User: How can a nanobody grip a protein face where exposed aromatic rings, which suit greasy partners, lie among charged side chains that favour water? The target is a cold shock domain-containing protein from Gammaproteobacteria.

Target sequence: MAGSGQSSSSSSSASSFDDEEEADENDGREQGTVKWFNVSKGFGFITRDNGDDVFVHFRNIRGRGHRSLSEGQSVRFNVKDSDKGLQAEDVSVVRAS

Starting nanobody: QVQLQESGGGLVQAGGSLRLSCAASGSISRIILMGWYRQAPGKEREFVATIAFFGFEDYADSVKGRFTISRDNAKNTVYLQMNSLKPEDTAVYYCAVDTTTPGGSGEITEYWGQGTQVTVSS

Folding the sequences together gives this model.
């Protein structure tokens, strides 16, 4: 009677850790700030520390579905440099600190 | 100001191919994306394909594997190669460009062509 089996009456907790979007520390990618991102068009620009702007398309943002960014967010990314301009790849949002 | 001139539309049998062209002129240094949209009678205009000035491509699911977008930067011209055409591809095809001021506030100005008719007979 005093056998207290583990009662899991709390909410559904089939959670799993998903840390693909956590880029708090130096993971080898460059950091910058989202200058603007047009959600309906799915692209925008990130400002690098040196002041250059880098194009970002939603398909190059880590995650699933139609990913987006917001003005002022800190992000980590790789830069592809071409004679047509700079392009951001592998973009993820960094927590503000 | 950007001006767009489309060409290459026409009548073709199902299974056939067409190549659309769109030449851009004017303030072309502000173009970020060029692309194709289409509108069938009685339907809303829908996205077909886009290409960024650095070569990134995106396609509607309904045309993947059949349509190929490409760009000739020297001529400021975008192409749409349409293969394996189906009657449901019948529409007016519009060239469009998205422009912005480099380093600007994110304001997008769209310019549209006049459209070119593509008719696919069964």
């Amino acid at each position: 009677m005093a056998g207290s089996g583990q009662s899991s009456s709390s909410s559904s907790s089939a959670s799993s850790f998903d840390d693909e979007e956590e880029a708090d520390e130096n993971d080898g990618r460059e950091q910058g700030t989202v200058k603007w991102f047009n959600v309906s068009k799915g692209f925008g620009f990130i400002t690098r520390d040196n002041g250059d702007d880098v194009f970002v398309h939603f398909r190059n943002i880590r995650g699933r579905g139609h990913r987006s960014l917001s003005e002022g967010q800190s992000v980590r990314f790789n830069v592809k440099d071409s004679d047509k301009g700079l392009q951001a790849e592998d973009v993820s949002v960094v927590r503000a600190s | 100001q950007v001006q767009l001139q489309e060409s290459g539309g026409g009548l073709v049998q199902a299974g056939g191919s067409l190549r659309l062209s769109c030449a851009a002129s004017g303030s072309i240094s502000r173009i970020i994306l060029m692309g194709w949209y289409r509108q069938a009678p009685g339907k809303e205009r829908e996205f077909v394909a886009t290409i960024a000035f650095f070569g990134f491509e995106d396609y509607a699911d309904s045309v993947k594997g059949r349509f190929t977008i490409s760009r000739d930067n020297a001529k400021n011209t975008v192409y749409l190669q349409m293969n394996s055409l189906k009657p449901e591809d019948t529409a007016v095809y519009y060239c469009a460009v998205d422009t912005t001021t480099p380093g600007g506030s994110g304001e997008i100005t769209e310019y549209w062509g006049q459209g070119t008719q593509v008719t696919v007979s069964s």

Reply: It must cover the rings without burying unpartnered charges. All structures and binding effects here are computed, not measured. Numbering is sequential along each chain, and each step modifies the best design so far.

User: Binder Phe56 rests against target His57 and Arg59, while Ser105 grazes target Trp36. Is binding lower or higher after swapping phenylalanine 56 to methionine and serine 105 to lysine?

Reply: Lower, by prediction. No reliable pose emerges. Losing the ring may matter, but so may adding a positive charge.

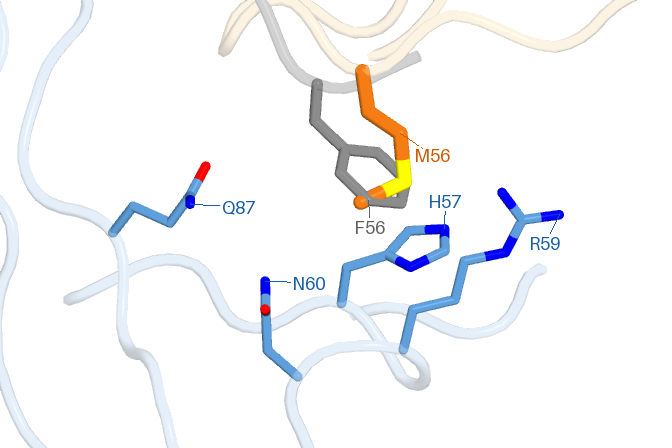
Phenylalanine 56 to methionine near target His57 and Arg59, with old side chains gray, new ones orange and target residues blue. Throughout, dashed lines are the polar contacts of just the one model drawn; the description keeps to bonds found in a majority of the models.

User: Binder Ile32 touches target Phe43 and Phe55, and Asp98 salt-bridges target Lys41. Comment on whether isoleucine 32 to aspartate with aspartate 98 to asparagine favours binding.

Reply: It disfavours predicted binding. The arrangement becomes uncertain. One swap puts charge beside rings and the other removes a charge partner, so either could hurt.

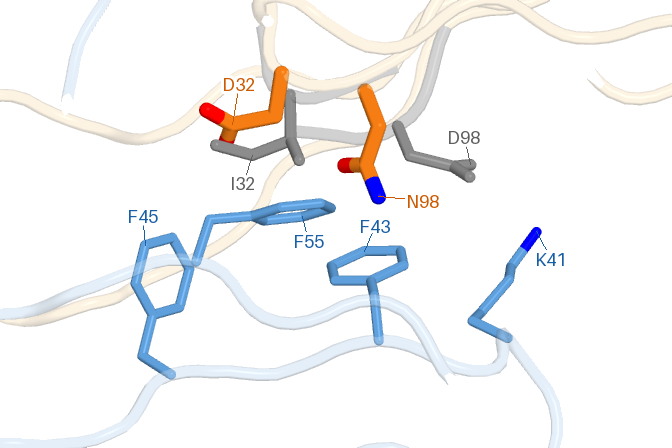
Isoleucine 32 to aspartate and aspartate 98 to asparagine, overlaid on the earlier pose near target Lys41, Phe43 and Phe55.

User: Binder Phe53 touches target Lys84, with a backbone hydrogen bond, and Gly106 skims target Trp36 and Asn38. With phenylalanine 53 to leucine and glycine 106 to serine, would binding suffer?

Reply: No, predicted binding would improve, and both swaps stay. Leu53 meets target Phe55, Ser106 meets Trp36, and binder Phe54 adds Gly85, although binder Asp58 loses its salt bridge to Arg59. Better ring coverage may explain the gain.

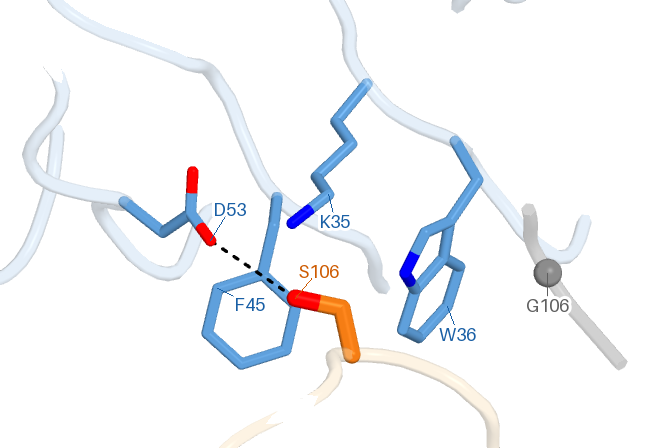
Glycine 106 to serine near target Lys35 and Trp36, with the old binder overlaid on the new pose.

User: Binder Phe54 spans target Phe55 and Lys84 through Gln87, while Ile108 covers target Trp36 and Phe43. Determine whether binding rises after phenylalanine 54 to leucine and isoleucine 108 to threonine.

Reply: No, it is predicted to fall. Leu54 retains only target Gln87, with a backbone hydrogen bond, and Thr108 trades Phe43 for Phe45. New contacts elsewhere apparently cannot offset the smaller nonpolar surface.

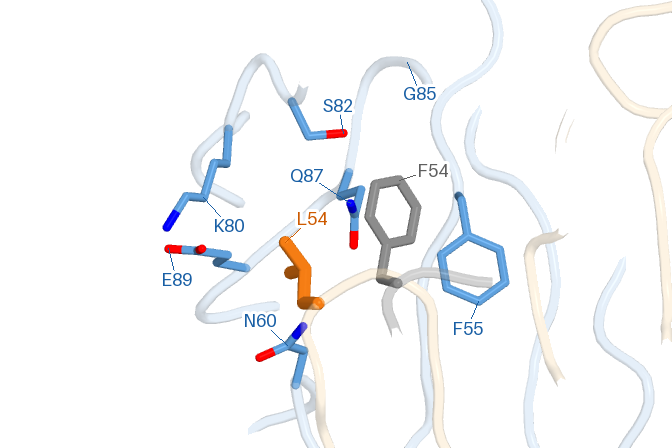
Phenylalanine 54 to leucine near target Phe55, Gly85 and Gln87.

User: From that same Phe54, and Asp98 paired with target Lys41, is binding lower or higher after phenylalanine 54 to leucine and aspartate 98 to glutamate?

Reply: Far lower in the prediction, with no dependable pose. Leu54 is common to both setbacks, though glutamate's extra length could also misplace its charge.

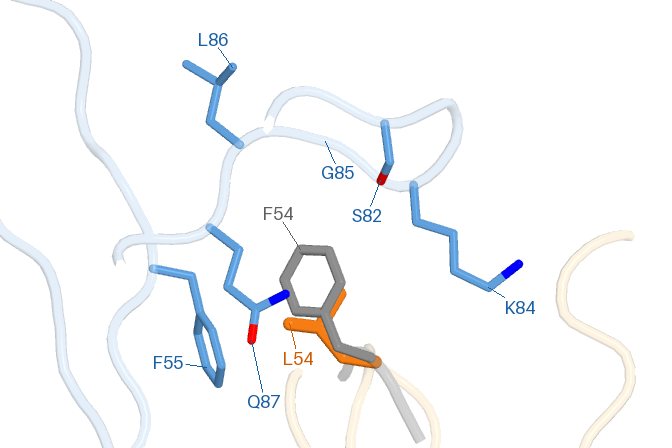
Phenylalanine 54 to leucine, overlaid on the earlier pose near target Phe55 and Lys84.

User: Binder Ile32 now touches target Phe43, Phe45 and Phe55, and Ser106 touches Trp36. Do isoleucine 32 to valine and serine 106 to aspartate favour or disfavour binding?

Reply: Neither; predicted binding is about the same, so neither stays. Val32 loses target Phe55, while Asp106 gains a salt bridge to Lys35 and a backbone hydrogen bond to Trp36. Loss and gain may cancel.

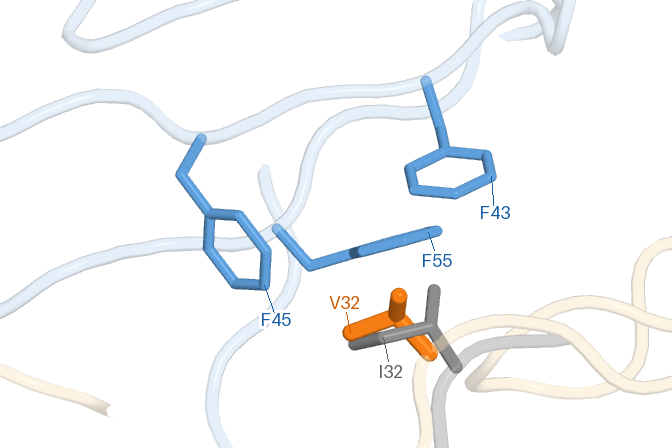
Isoleucine 32 to valine beside target Phe43, Phe45 and Phe55.

User: Binder Phe56 still meets target His57 and Arg59, and Asp98 meets Lys41. Would binding suffer with phenylalanine 56 to threonine and aspartate 98 to histidine?

Reply: Yes, modelled binding would suffer badly. No convincing complex forms, plausibly because a broad ring and a negative charge disappear together.

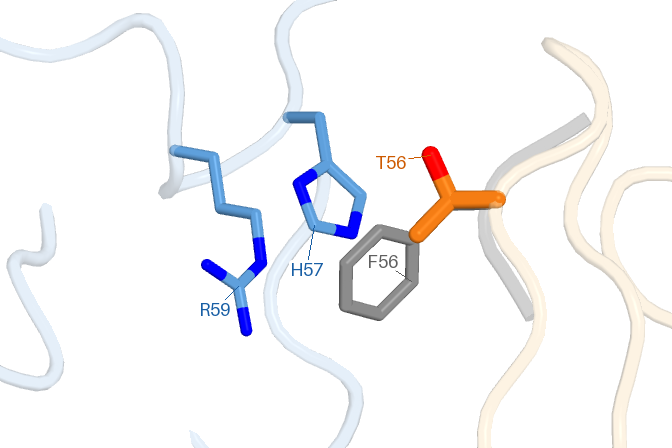
Phenylalanine 56 to threonine, overlaid on the earlier pose near target His57 and Arg59.

User: Binder Ile32 lies against the target's phenylalanines, and Leu33 against Phe43. Determine whether binding rises after isoleucine 32 to leucine and leucine 33 to glutamine.

Reply: Yes, it is predicted to rise, and both carry forward. Leu32 keeps target Phe43 and Phe45 and exchanges Phe55 for Trp36. Gln33 keeps Phe43, and binder Ile108 reaches Lys41. Leucine's branching may fit the rings better, but neither swap is tested alone.

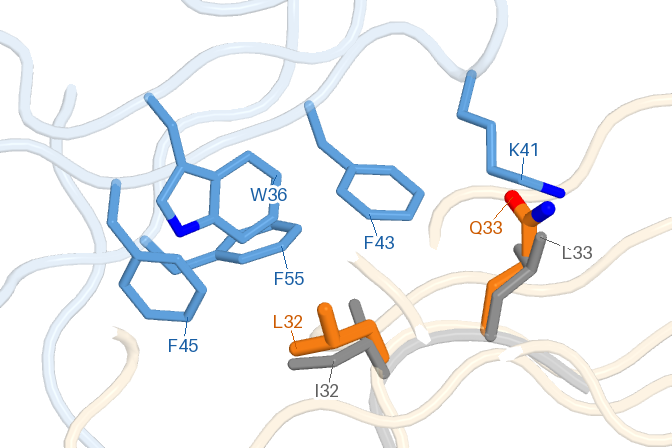
Isoleucine 32 to leucine and leucine 33 to glutamine near target Trp36, Phe43 and Phe45.

User: Binder Leu53 touches target Phe55, and Glu57 has a backbone hydrogen bond with target Arg59. Is binding lower or higher after leucine 53 to asparagine and glutamate 57 to isoleucine?

Reply: Lower, as computed. Ile57 keeps that bond, but Asn53 leaves target Phe55 to hydrogen-bond with Lys84's backbone, and binder Leu32 loses Trp36. The new polar contacts probably repay too little of the lost packing.

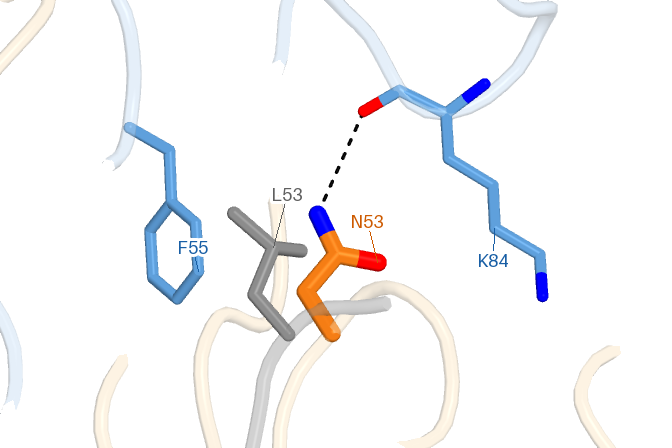
Leucine 53 to asparagine near target Phe55 and Lys84.

User: Binder Phe54 lines the target's Lys84 stretch, and Glu57 bonds to Arg59. Comment on how phenylalanine 54 to arginine with glutamate 57 to leucine affects binding.

Reply: It strongly disfavours predicted binding. The pose is unresolved, though replacing a ring with positive charge beside target Lys84 is a plausible cause.

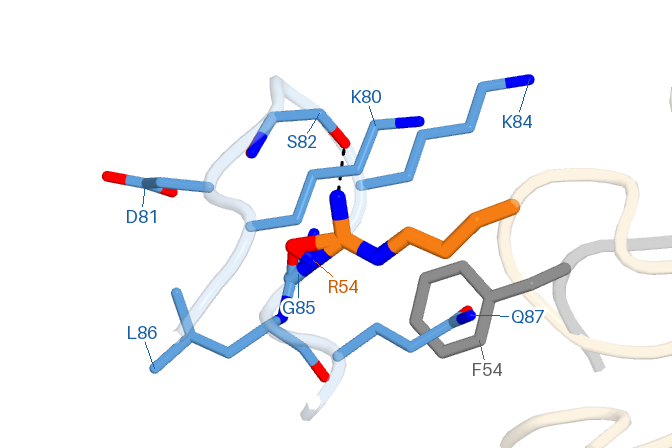
Phenylalanine 54 to arginine near target Lys80, Lys84 and Gln87.

User: Binder Gln33 touches target Phe43, and Asp98 pairs with Lys41. With glutamine 33 to tryptophan and aspartate 98 to threonine, would binding suffer?

Reply: Yes, severely, by prediction. Trp33 touches target Lys41 and Phe43, but Thr98 only brushes them and forms no salt bridge. Binder Leu32 loses Trp36, and Ile108 loses Lys41 and Phe43, suggesting crowding on top of the lost charge.

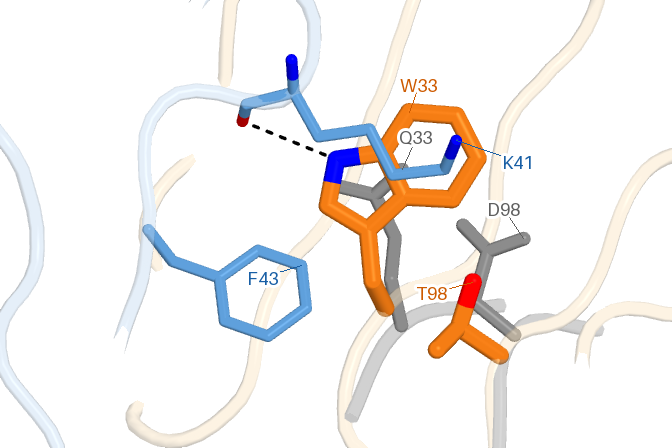
Glutamine 33 to tryptophan and aspartate 98 to threonine beside target Lys41 and Phe43.

User: Binder Leu32 covers target Trp36, Phe43 and Phe45, and Phe54 spans Phe55 and the Lys84 stretch. Does binding rise after leucine 32 to aspartate and phenylalanine 54 to tryptophan?

Reply: No, predicted binding falls sharply, leaving no trustworthy pose. Burying aspartate among rings is probably costly, and tryptophan may be too bulky.

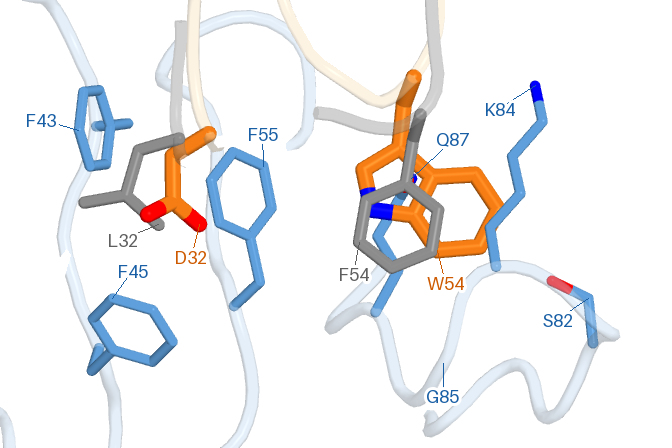
Leucine 32 to aspartate and phenylalanine 54 to tryptophan near target Phe43, Phe45 and Phe55.

User: Binder Ser106 now has no consistent target contact. Is binding lower or higher after serine 106 to arginine?

Reply: Far lower, the prediction says, and the placement becomes uncertain. Aspartate here could pair with target Lys35, so arginine may be repelled or simply too large.

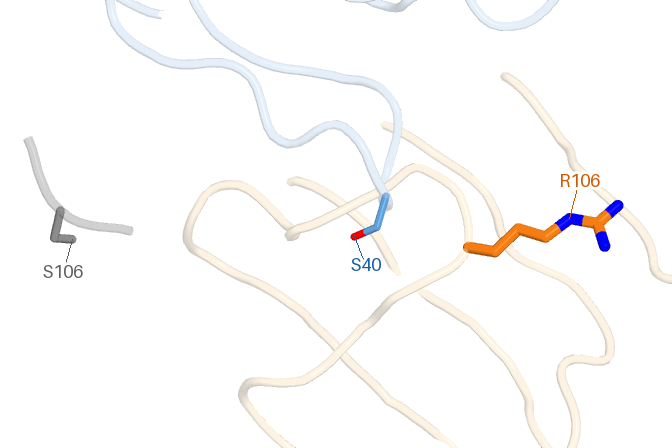
Serine 106 to arginine, overlaid on the earlier pose near target Ser40.

User: Binder Leu32 sits among the target's rings, while Ser105 has no regular partner. Do leucine 32 to phenylalanine and serine 105 to aspartate favour or disfavour binding?

Reply: They strongly disfavour modelled binding. Phe32 keeps target Phe43 and Phe45 but loses Trp36, Asp105 scarcely reaches Lys35, and binder Ile108 loses Lys41. These modest shifts don't explain so large a drop.

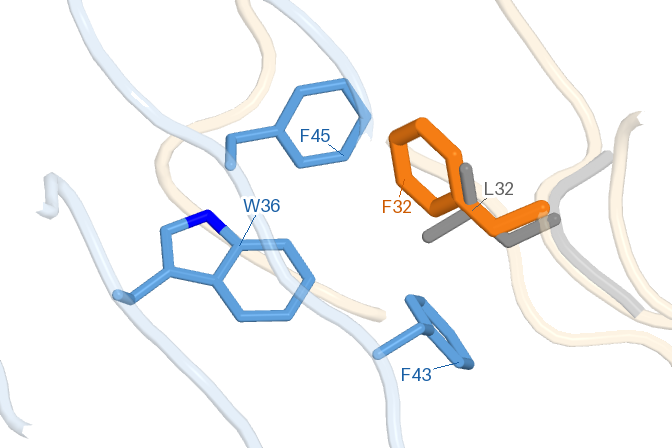
Leucine 32 to phenylalanine beside target Trp36, Phe43 and Phe45.

User: Binder Gly55 makes no lasting target contact. Would binding suffer with glycine 55 to aspartate?

Reply: No, predicted binding would improve, and the swap stays. Asp55 salt-bridges target Lys84, which likely outweighs binder Ile108 losing Lys41.

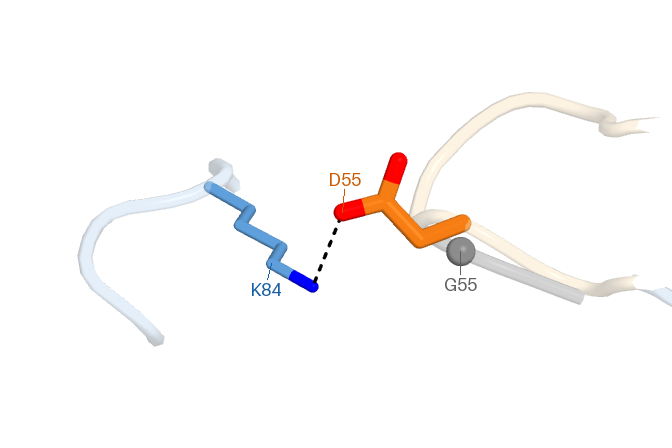
Glycine 55 to aspartate beside target Lys84.

User: Binder Leu53 rests on target Phe55. Determine whether binding rises after leucine 53 to arginine.

Reply: No, it is expected to fall. Arg53 keeps target Phe55 and hydrogen-bonds to Lys84's backbone, while binder Leu32 gains Phe55 and binder Phe56 loses it. As with asparagine, a polar group seems a poorer fit here than leucine.

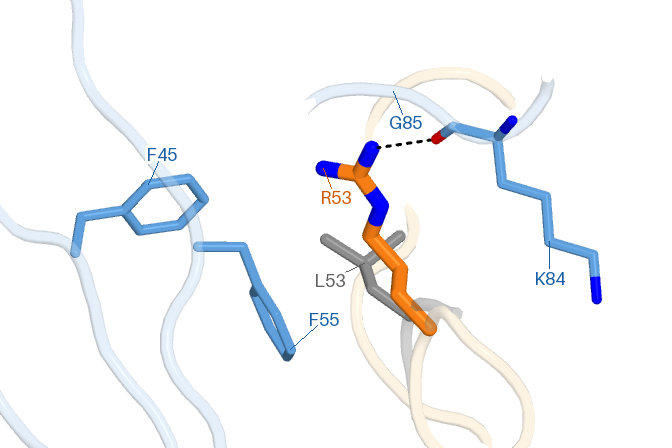
Leucine 53 to arginine near target Phe55 and Lys84.

User: Which design comes out best, and what does this target want?

Reply: The one carrying Leu32, Gln33, Leu53, Asp55 and Ser106. It is predicted to bind far better than the start, with moderate confidence in its interface.

Final sequence: QVQLQESGGGLVQAGGSLRLSCAASGSISRILQMGWYRQAPGKEREFVATIALFDFEDYADSVKGRFTISRDNAKNTVYLQMNSLKPEDTAVYYCAVDTTTPGGSSEITEYWGQGTQVTVSS

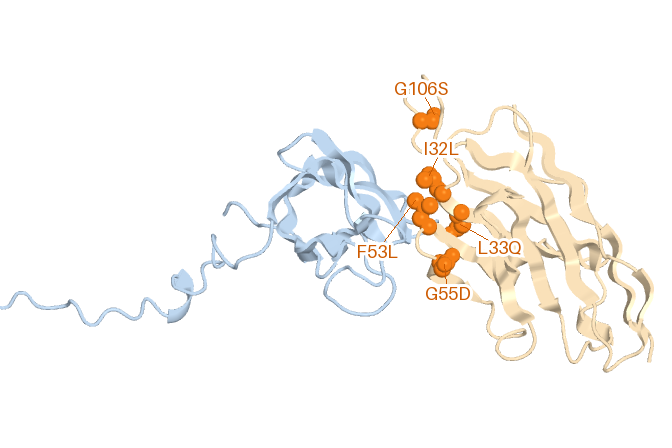
The final complex, target pale blue and binder pale orange, with side chains that differ from the start as orange spheres.

The predictions favour nonpolar cover for the target's rings: binder Leu32 and Ile108 over the Trp36 and Phe43 patch, Leu53 and Phe54 against Phe55, and Phe56 along His57 and Arg59. Around these, they favour acidic partners for the target's positive charges: binder Asp55 for Lys84, Asp58 for Arg59, and Asp98 and Glu110 for Lys41.

They argue against arginine at binder position 53 or 106. Less certainly, since these swaps come in pairs, they discourage aspartate or phenylalanine at 32 and replacing Phe54, Phe56 or Asp98.